An antibody against the HypC/HybG/HupF family hydrogenase formation chaperone from the Patescibacteria group faces a mixed surface, where lysines and acidic residues lie among small polar and hydrophobic side chains on strands and loops. Covering it means displacing water while finding partners for the polar groups that become buried. All structures and binding outcomes here are computed rather than measured.

Target sequence: MCIGVPGKVILIKGDTAKIEQNGHSHWVNVSSLTEKVKKGDYLLTYQDVAINKVSAKQAKEVLKLHNK

Starting Fv: VH: QVQLVQSGAEVKKPGSSVKVSCKASGGSFSSFQLSWVRQAPGQGLEWMGRIIPIVGTPNYAQKFQGRVTITADESTSTAYMELSSLRSEDTAVYYCASRSRGSDASGSLSDIWGQGTMVTVSS VL: DIQMTQSPSSLSASVGDRVTITCRASQGDYYVIAWYQQKPGKAPKLLIYDETKLQTGVPSRFSGSGSGTDFTFTISSLQPEDIATYYCQQLLYKTYTFGGGTKVEIK

The two are predicted to dock like this:
């Protein structure tokens, strides 16, 4: 299980969102989240499922650690 | 290549319950978006509910709320649909189906259906 | 739950004809729509997703269009192998209602 790399929401379609991670993009289901998702949000995912929304500050800190 | 294999046909009496299984092979079961859909003879498709196994909390169509229970067992990669208080109008083929978007930028869908399970409710 | 009204319920057309099927959502102003083909004794097969996008391997004679609450599925030149029942499905959020279906036959 790899849950450490946040993905940025770039598109929303129904209860799915396209996220961008490490230069790649893919779709995840966001209906498990308590808050509605919007473009620019950062999500933690497990495979094709969003499990948390995180702040941009938190996402940037996690991304710095993964890029080392 | 995901495959969904369902349990066999059932004959049930009114007022009883039925539990249909849907075993997945291939893919990552925990993140599948699994739906249950039924089709009465000569009739259209009727969406019943869905589950994402790792989330565990199902969503149901209003018509079936209170009678349907959808569950998933990650250890056996098997989803279940149980329909209670059966009536003759519940006679149908019951399908499980999995849908996910591809891992590429196109977001093309993987659309996989089980073979269907005939449930007959008769006195 | 959203109701999807699909019309017509059945139609007959000749090989080569343009066939048009419509779906209307009962309320709202934005939908995610899929279209399926089902042949007798078989599970449904996805043809169109996200209103207009062709699933991989689906012939280009199939298309989808529409917005708001009104959506259209078209077969530009009907072929014998297109005899089937067609369904729309809305996929907006958590609950995923089907239309009533359209049976297509060759006359």
């Amino acid at each position: 299980m790899c849950i450490g790399v946040p993905g940025k929401v770039i598109l929303i379609k129904g209860d799915t969102a396209k996220i961008e991670q490490n230069g790649h993009s893919h779709w995840v289901n966001v209906s498990s989240l308590t808050e509605k998702v919007k473009k620019g949000d950062y999500l933690l995912t497990y495979q094709d499922v969003a499990i948390n929304k995180v702040s941009a500050k938190q996402a940037k800190e996690v991304l710095k650690l993964h890029n080392k | 290549q995901v495959q969904l294999v369902q349990s066999g046909a059932e004959v049930k009496k009114p007022g009883s319950s039925v539990k249909v299984s849907c075993k997945a092979s291939g893919g990552s079961f925990s993140s599948f978006q699994l739906s249950w859909v039924r089709q009465a003879p000569g009739q259209g498709l009727e969406w019943m509910g869905r589950i994402i196994p790792i989330v565990g909390t199902p969503n149901y169509a209003q018509k079936f709320q209170g009678r349907v229970t959808i569950t998933a067992d990650e250890s056996t990669s098997t989803a279940y649909m149980e329909l209670s208080s059966l009536r003759s109008e519940d006679t149908a083929v019951y399908y499980c189906a999995s849908r996910s978007r591809g891992s590429d930028a196109s977001g093309s869908l993987s659309d996989i259906w089980g073979q269907g399970t005939m449930v007959t409710v008769s006195s | 739950d959203i109701q999807m009204t699909q019309s017509p319920s059945s139609l007959s057309a000749s090989v080569g004809d343009r066939v048009t099927i419509t779906c209307r959502a009962s309320q709202g102003d934005y939908y995610v729509i899929a279209w399926y083909q089902q042949k007798p004794g078989k599970a449904p097969k996805l043809l169109i997703y996200d209103e207009t996008k062709l699933q991989t391997g689906v012939p280009s004679r199939f298309s989808g269009s529409g917005s708001g609450t009104d959506f259209t599925f078209t077969i530009s030149s009907l072929q014998p192998e297109d005899i089937a029942t067609y369904y729309c499905q809305q996929l907006l959020y958590k609950t995923y209602t089907f239309g009533g279906g359209t049976k297509v036959e060759i006359k």

Numbering runs sequentially along each chain. The starting Fv is the first working design, and it has no reliable pose, so its contacts are unknown.

The first candidate is heavy-chain I54->F / light-chain E51->L, in CDR-H2 and CDR-L2. It is predicted to bind more loosely than the working design. It enlarges a hydrophobic side chain and removes a charge, but its pose is too uncertain to show which matters.

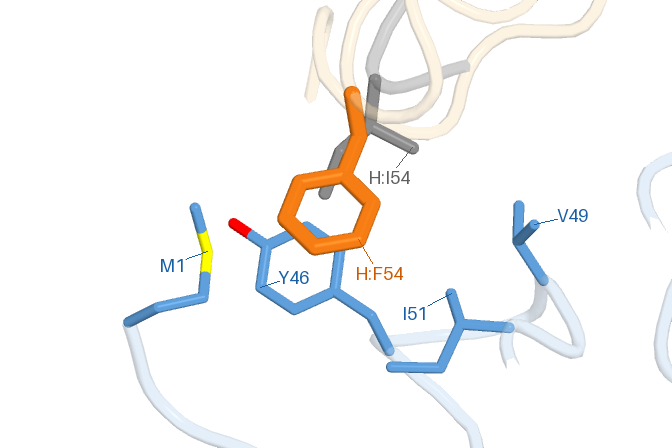
Heavy-chain I54->F with target M1, Y46, V49 and I51; close-ups show old side chains in gray, new ones in orange and target residues in blue. Throughout, dashed lines are the polar contacts of just the one model drawn; the text counts only contacts that most of the models share.

Heavy-chain R50->E / light-chain Y30->F reverses a charge in CDR-H2 and removes a hydroxyl in CDR-L1. The pair seems to leave predicted affinity about the same and is not kept. With the pose still unresolved, this says little about either position.

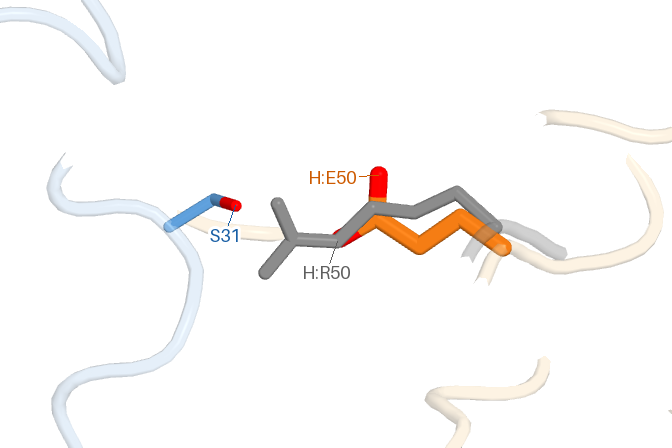
Heavy-chain R50->E with target S31, the old binder overlaid on the new pose.

Heavy-chain R101->K / A105->G keeps a positive charge in CDR-H3 and removes a methyl group. When it is modeled, the complex is destabilized. Lysine offers fewer hydrogen-bond donors and glycine loosens the backbone, but no trustworthy contacts support either explanation.

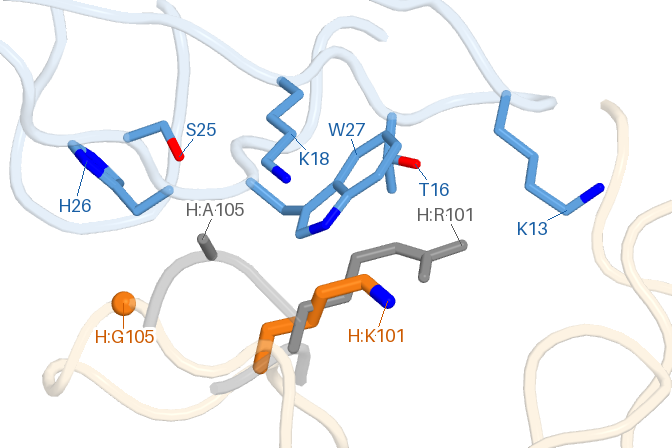
Heavy-chain R101->K / A105->G with target K13, T16, K18 and S25 to W27.

Heavy-chain R101->L / light-chain Y93->L puts leucine into both CDR3 loops. Relative to the working design, it makes the predicted interaction weaker. Both positions lose a flat, hydrogen-bonding group, though the pose remains too doubtful to assign a cause.

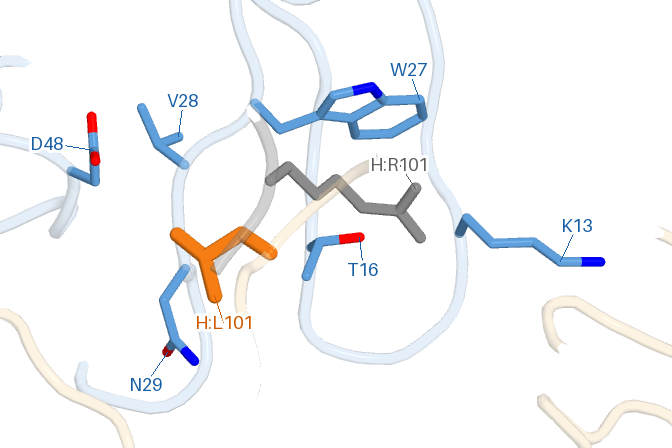
Heavy-chain R101->L with target K13, T16, W27 to N29 and D48.

Heavy-chain R101->Y / light-chain L92->M changes the same loops. This variant is predicted to bind worse and is dropped, again without a settled pose. Lysine, leucine and tyrosine at heavy-chain 101 have all fared poorly, which suggests a preference for arginine, although each came with another substitution.

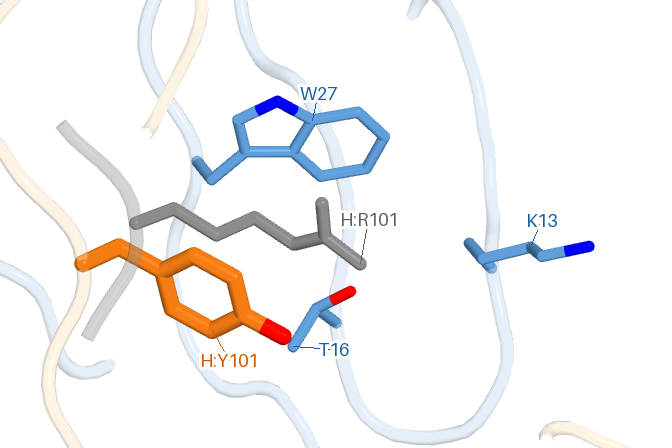
Heavy-chain R101->Y with target K13, T16 and W27.

Heavy-chain G107->P / light-chain K94->N restricts the CDR-H3 backbone and removes a charge from CDR-L3. The computation leaves binding roughly unchanged. There are still no dependable contacts to interpret, and the starting Fv remains the working design.

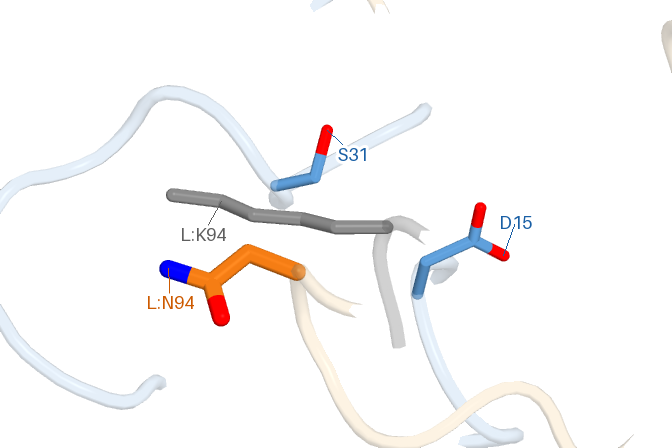
Light-chain K94->N with target D15 and S31.

Heavy-chain S31->N / light-chain V32->A alters CDR1 of each chain. It is predicted to bind more tightly and becomes the working design. A credible pose appears, with heavy-chain N31 hydrogen-bonded to the backbone of target Q47 and light-chain A32 against target K13. The amide may reach farther than serine can, and alanine may make room for the lysine, but their effects cannot be separated.

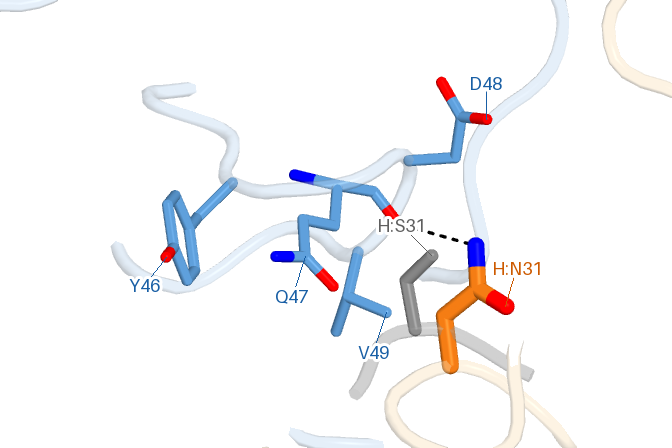
Heavy-chain S31->N with target Y46, Q47, D48 and V49.

The next candidate is light-chain D50->Y / L91->Y / Y93->S / Y96->K. In the working design, light-chain D50 rests against target K13, Y93 against target K36, and both the L91 backbone and Y96 hydrogen-bond to target D15. The set seems to diminish predicted affinity sharply. No reliable pose survives, perhaps because it removes an acid beside a lysine and the aromatic rings that meet the target's loops.

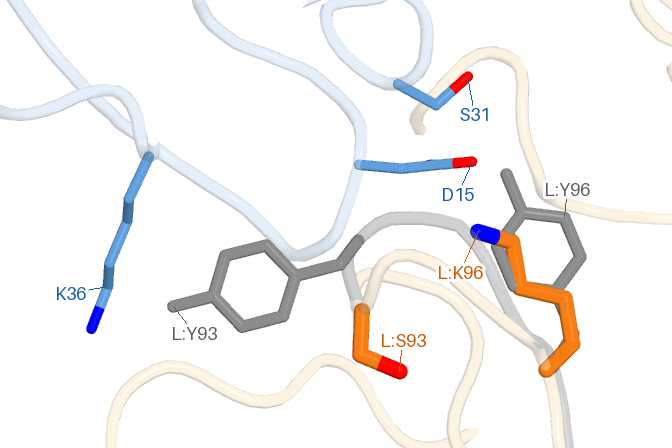
Light-chain Y93->S / Y96->K with target D15, S31 and K36, the variant overlaid on the earlier pose.

Heavy-chain N31->H / V55->W / light-chain A32->D / D50->E changes the residue bonded to target Q47, the valine against target S32, and the pair touching target K13. When it is modeled, the complex is greatly destabilized and the pose becomes uncertain. Every replacement is larger, so crowding is a plausible cause. Adding acid near target K13 does not rescue this combination.

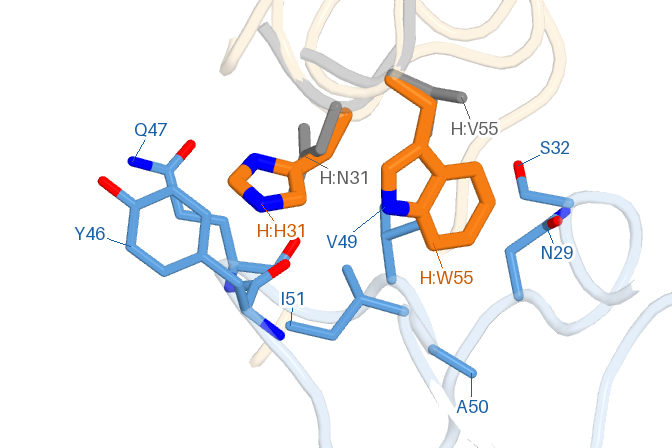
Heavy-chain V55->W / N31->H with target N29, S32, Y46, Q47 and V49 to I51, the variant overlaid on the earlier pose.

In heavy-chain R50->K / light-chain Y31->I, the arginine hydrogen-bonds to the side chain and backbone of target S31, while the tyrosine only grazes target K13 and G14. The predicted interaction becomes stronger, and both substitutions are kept. Heavy-chain K50 retains the side-chain bond, and light-chain I31 remains peripheral. Heavy-chain Q33 now bonds to target S31, heavy-chain I52 meets target V49 and light-chain Y30 meets target I12, though light-chain K94 loses its bond to the target L33 backbone. The smaller residues may let their neighbors settle closer.

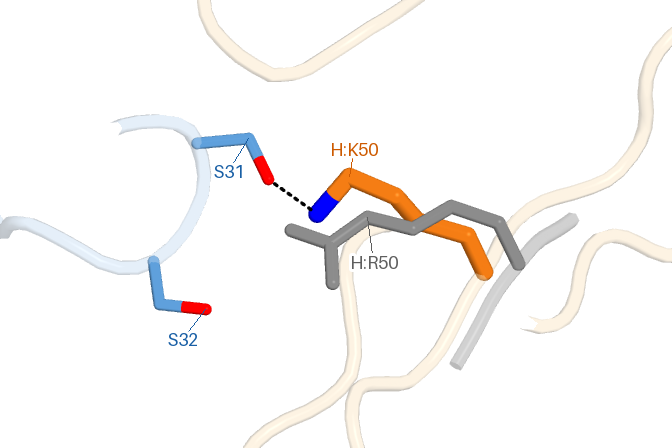
Heavy-chain R50->K with target S31 and S32.

Next comes heavy-chain K50->N / light-chain Y30->S / L91->Q / Y93->L. Heavy-chain K50 bonds to target S31; light-chain Y30 touches target I12 and G14, and L91 makes a backbone bond with target D15. Light-chain Y93 bonds to target G14 and the backbone of L33 to E35, lying against L33, E35 and K36. This variant is predicted to bind far worse and is dropped.

Heavy-chain N50 has no lasting contact, light-chain S30 keeps only the backbone bond to target G14, and light-chain Q91 merely brushes the target. Light-chain L93 bonds through its backbone to target D15 but leaves the L33 to K36 loop. A new salt bridge from light-chain D29 to target K36 and the restored light-chain K94 bond do not compensate. Lost reach and lost aromatic packing are likely costs.

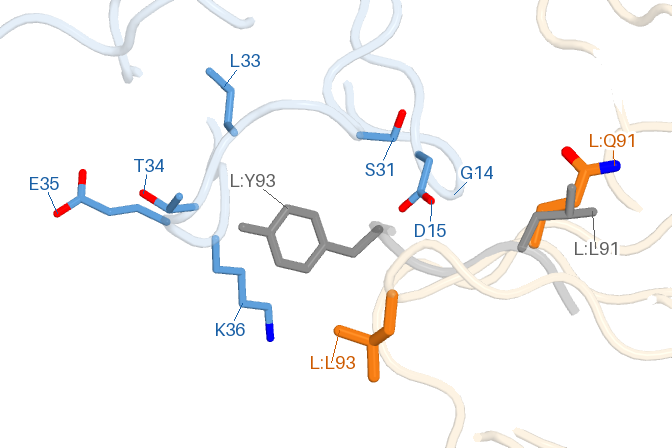
Light-chain Y93->L / L91->Q with target G14, D15, S31 and L33 to K36.

Heavy-chain A105->G / G107->P acts beside target W27, which the alanine backbone hydrogen-bonds to and the glycine skims. Binding is predicted to stay about the same, and the pair is not kept. G105 only grazes the tryptophan, P107 makes no steady contact, and heavy-chain Q33 loses its bond to target S31. These contacts seem to contribute little, unless the changes offset each other.

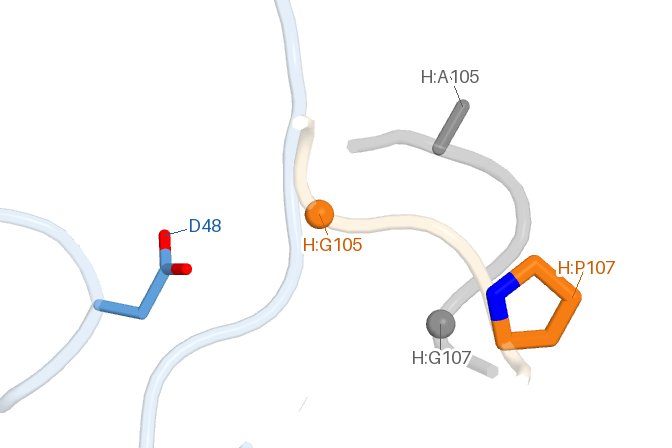
Heavy-chain A105->G / G107->P with target D48, the old binder overlaid on the new pose.

Heavy-chain D104->E / G107->P / light-chain L92->S / Y93->F again involves the tyrosine on the target's L33 to K36 loop. Heavy-chain D104 and G107 lie loosely by target W27, and light-chain L92 brushes target G14 and K36. The candidate is predicted to bind more tightly and becomes the working design.

Heavy-chain E104 reaches the backbone of target S25, while P107 has no stable contact. Light-chain S92 makes a backbone bond with target D15, and F93 gives up the tyrosine's hydrogen bonds but packs against target V30, S31, L33, E35 and K36. Heavy-chain K50 gains a salt bridge to target D15, and light-chain K94 bonds to the backbone of target S31 and L33. Heavy-chain Q33, I52 and S103 lose contacts with target S31, V49 and W27, respectively. The ring seems to matter more than its hydroxyl, though no substitution earns the credit alone.

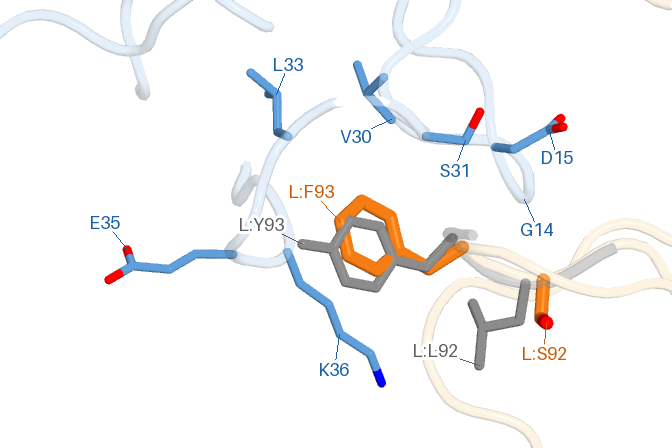
Light-chain Y93->F / L92->S with target G14, D15, V30, S31, L33, E35 and K36.

Heavy-chain N31->S / I54->S / R101->F / light-chain K94->S replaces residues bonded to target Q47, resting on Y46, engaging T16 and W27, and bonded to S31 and L33, respectively. The set seems to diminish predicted affinity and is discarded. The serines make little or no contact, probably being too short. Heavy-chain F101 lies against target N29, D48 and V49 instead, and heavy-chain I52 regains V49, but heavy-chain E104 and light-chain D50 lose their partners. The new packing apparently cannot repay these losses.

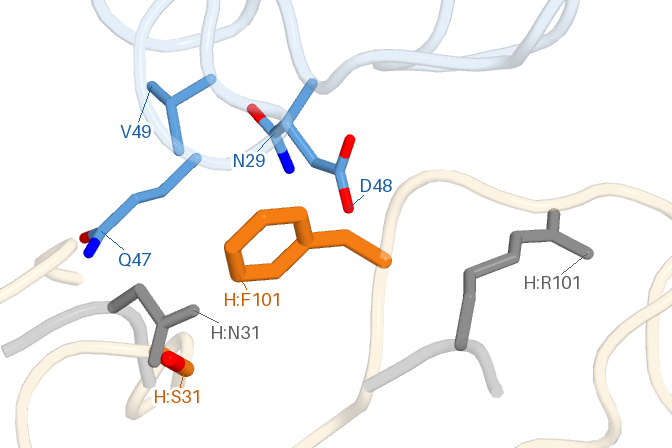
Heavy-chain R101->F / N31->S with target N29 and Q47 to V49, the old binder overlaid on the new pose.

In light-chain Y30->D / L91->S, the tyrosine touches target I12 and makes a backbone bond with G14, which the leucine only grazes. When the pair is modeled, the complex is stabilized, and both are kept. Light-chain D30 preserves the tyrosine's contacts, and S91 only brushes target G14 and D15, so the contacts do not explain the gain. Added negative charge may suit this lysine-rich target.

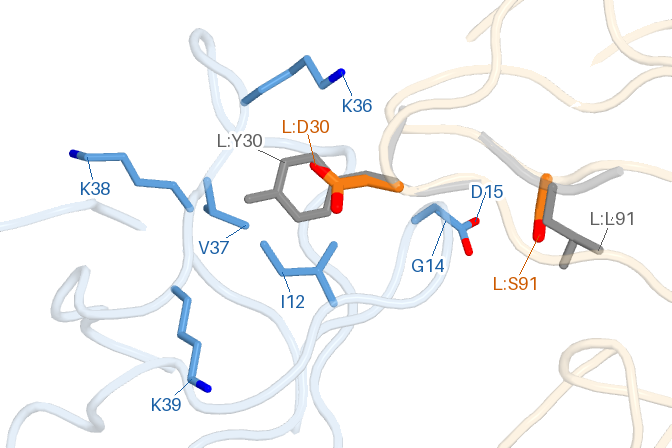
Light-chain Y30->D / L91->S with target I12, G14, D15 and K36 to K39.

That candidate is the best overall, with a confidently modeled interface and far better predicted binding than the start. It carries heavy-chain S31->N / R50->K / D104->E / G107->P and light-chain Y30->D / Y31->I / V32->A / L91->S / L92->S / Y93->F.

Final Fv: VH: QVQLVQSGAEVKKPGSSVKVSCKASGGSFSNFQLSWVRQAPGQGLEWMGKIIPIVGTPNYAQKFQGRVTITADESTSTAYMELSSLRSEDTAVYYCASRSRGSEASPSLSDIWGQGTMVTVSS VL: DIQMTQSPSSLSASVGDRVTITCRASQGDDIAIAWYQQKPGKAPKLLIYDETKLQTGVPSRFSGSGSGTDFTFTISSLQPEDIATYYCQQSSFKTYTFGGGTKVEIK

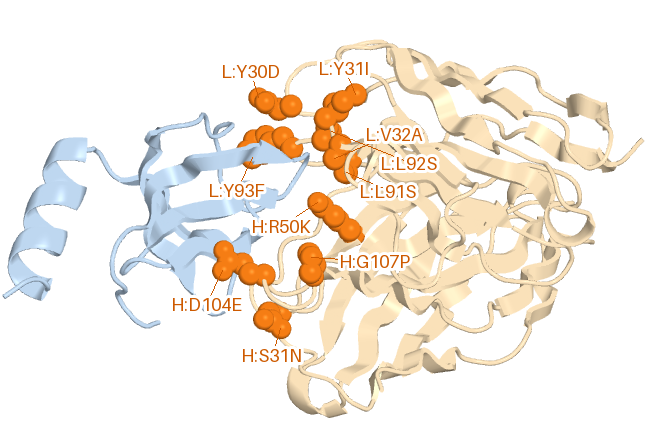
The final complex, with the target in pale blue, the binder in pale orange and side chains that differ from the start as orange spheres.

The predictions favor an aromatic ring at light-chain 93 across target V30 to K36, with light-chain K94 bonding to that loop's backbone. Target D15 takes a positive charge from heavy-chain K50 and hydrogen bonds from light-chain Y96 and the S92 backbone. Target K13 suits a small light-chain A32 flanked by acidic D50 and E51, the latter forming a salt bridge. Light-chain 30 holds target G14 through its backbone and needs no ring.

On the heavy chain, they favor N31 for the target Q47 backbone, R101 for target T16 and W27, and E104 for target S25, with aliphatic I52, I54 and V55 against target N29, Y46 and S32. They argue against losing the ring at light-chain 93, replacing heavy-chain R101, shortening side chains that reach the target backbone, or adding bulk at close contacts. Because every candidate combines substitutions, each single-position preference remains an inference.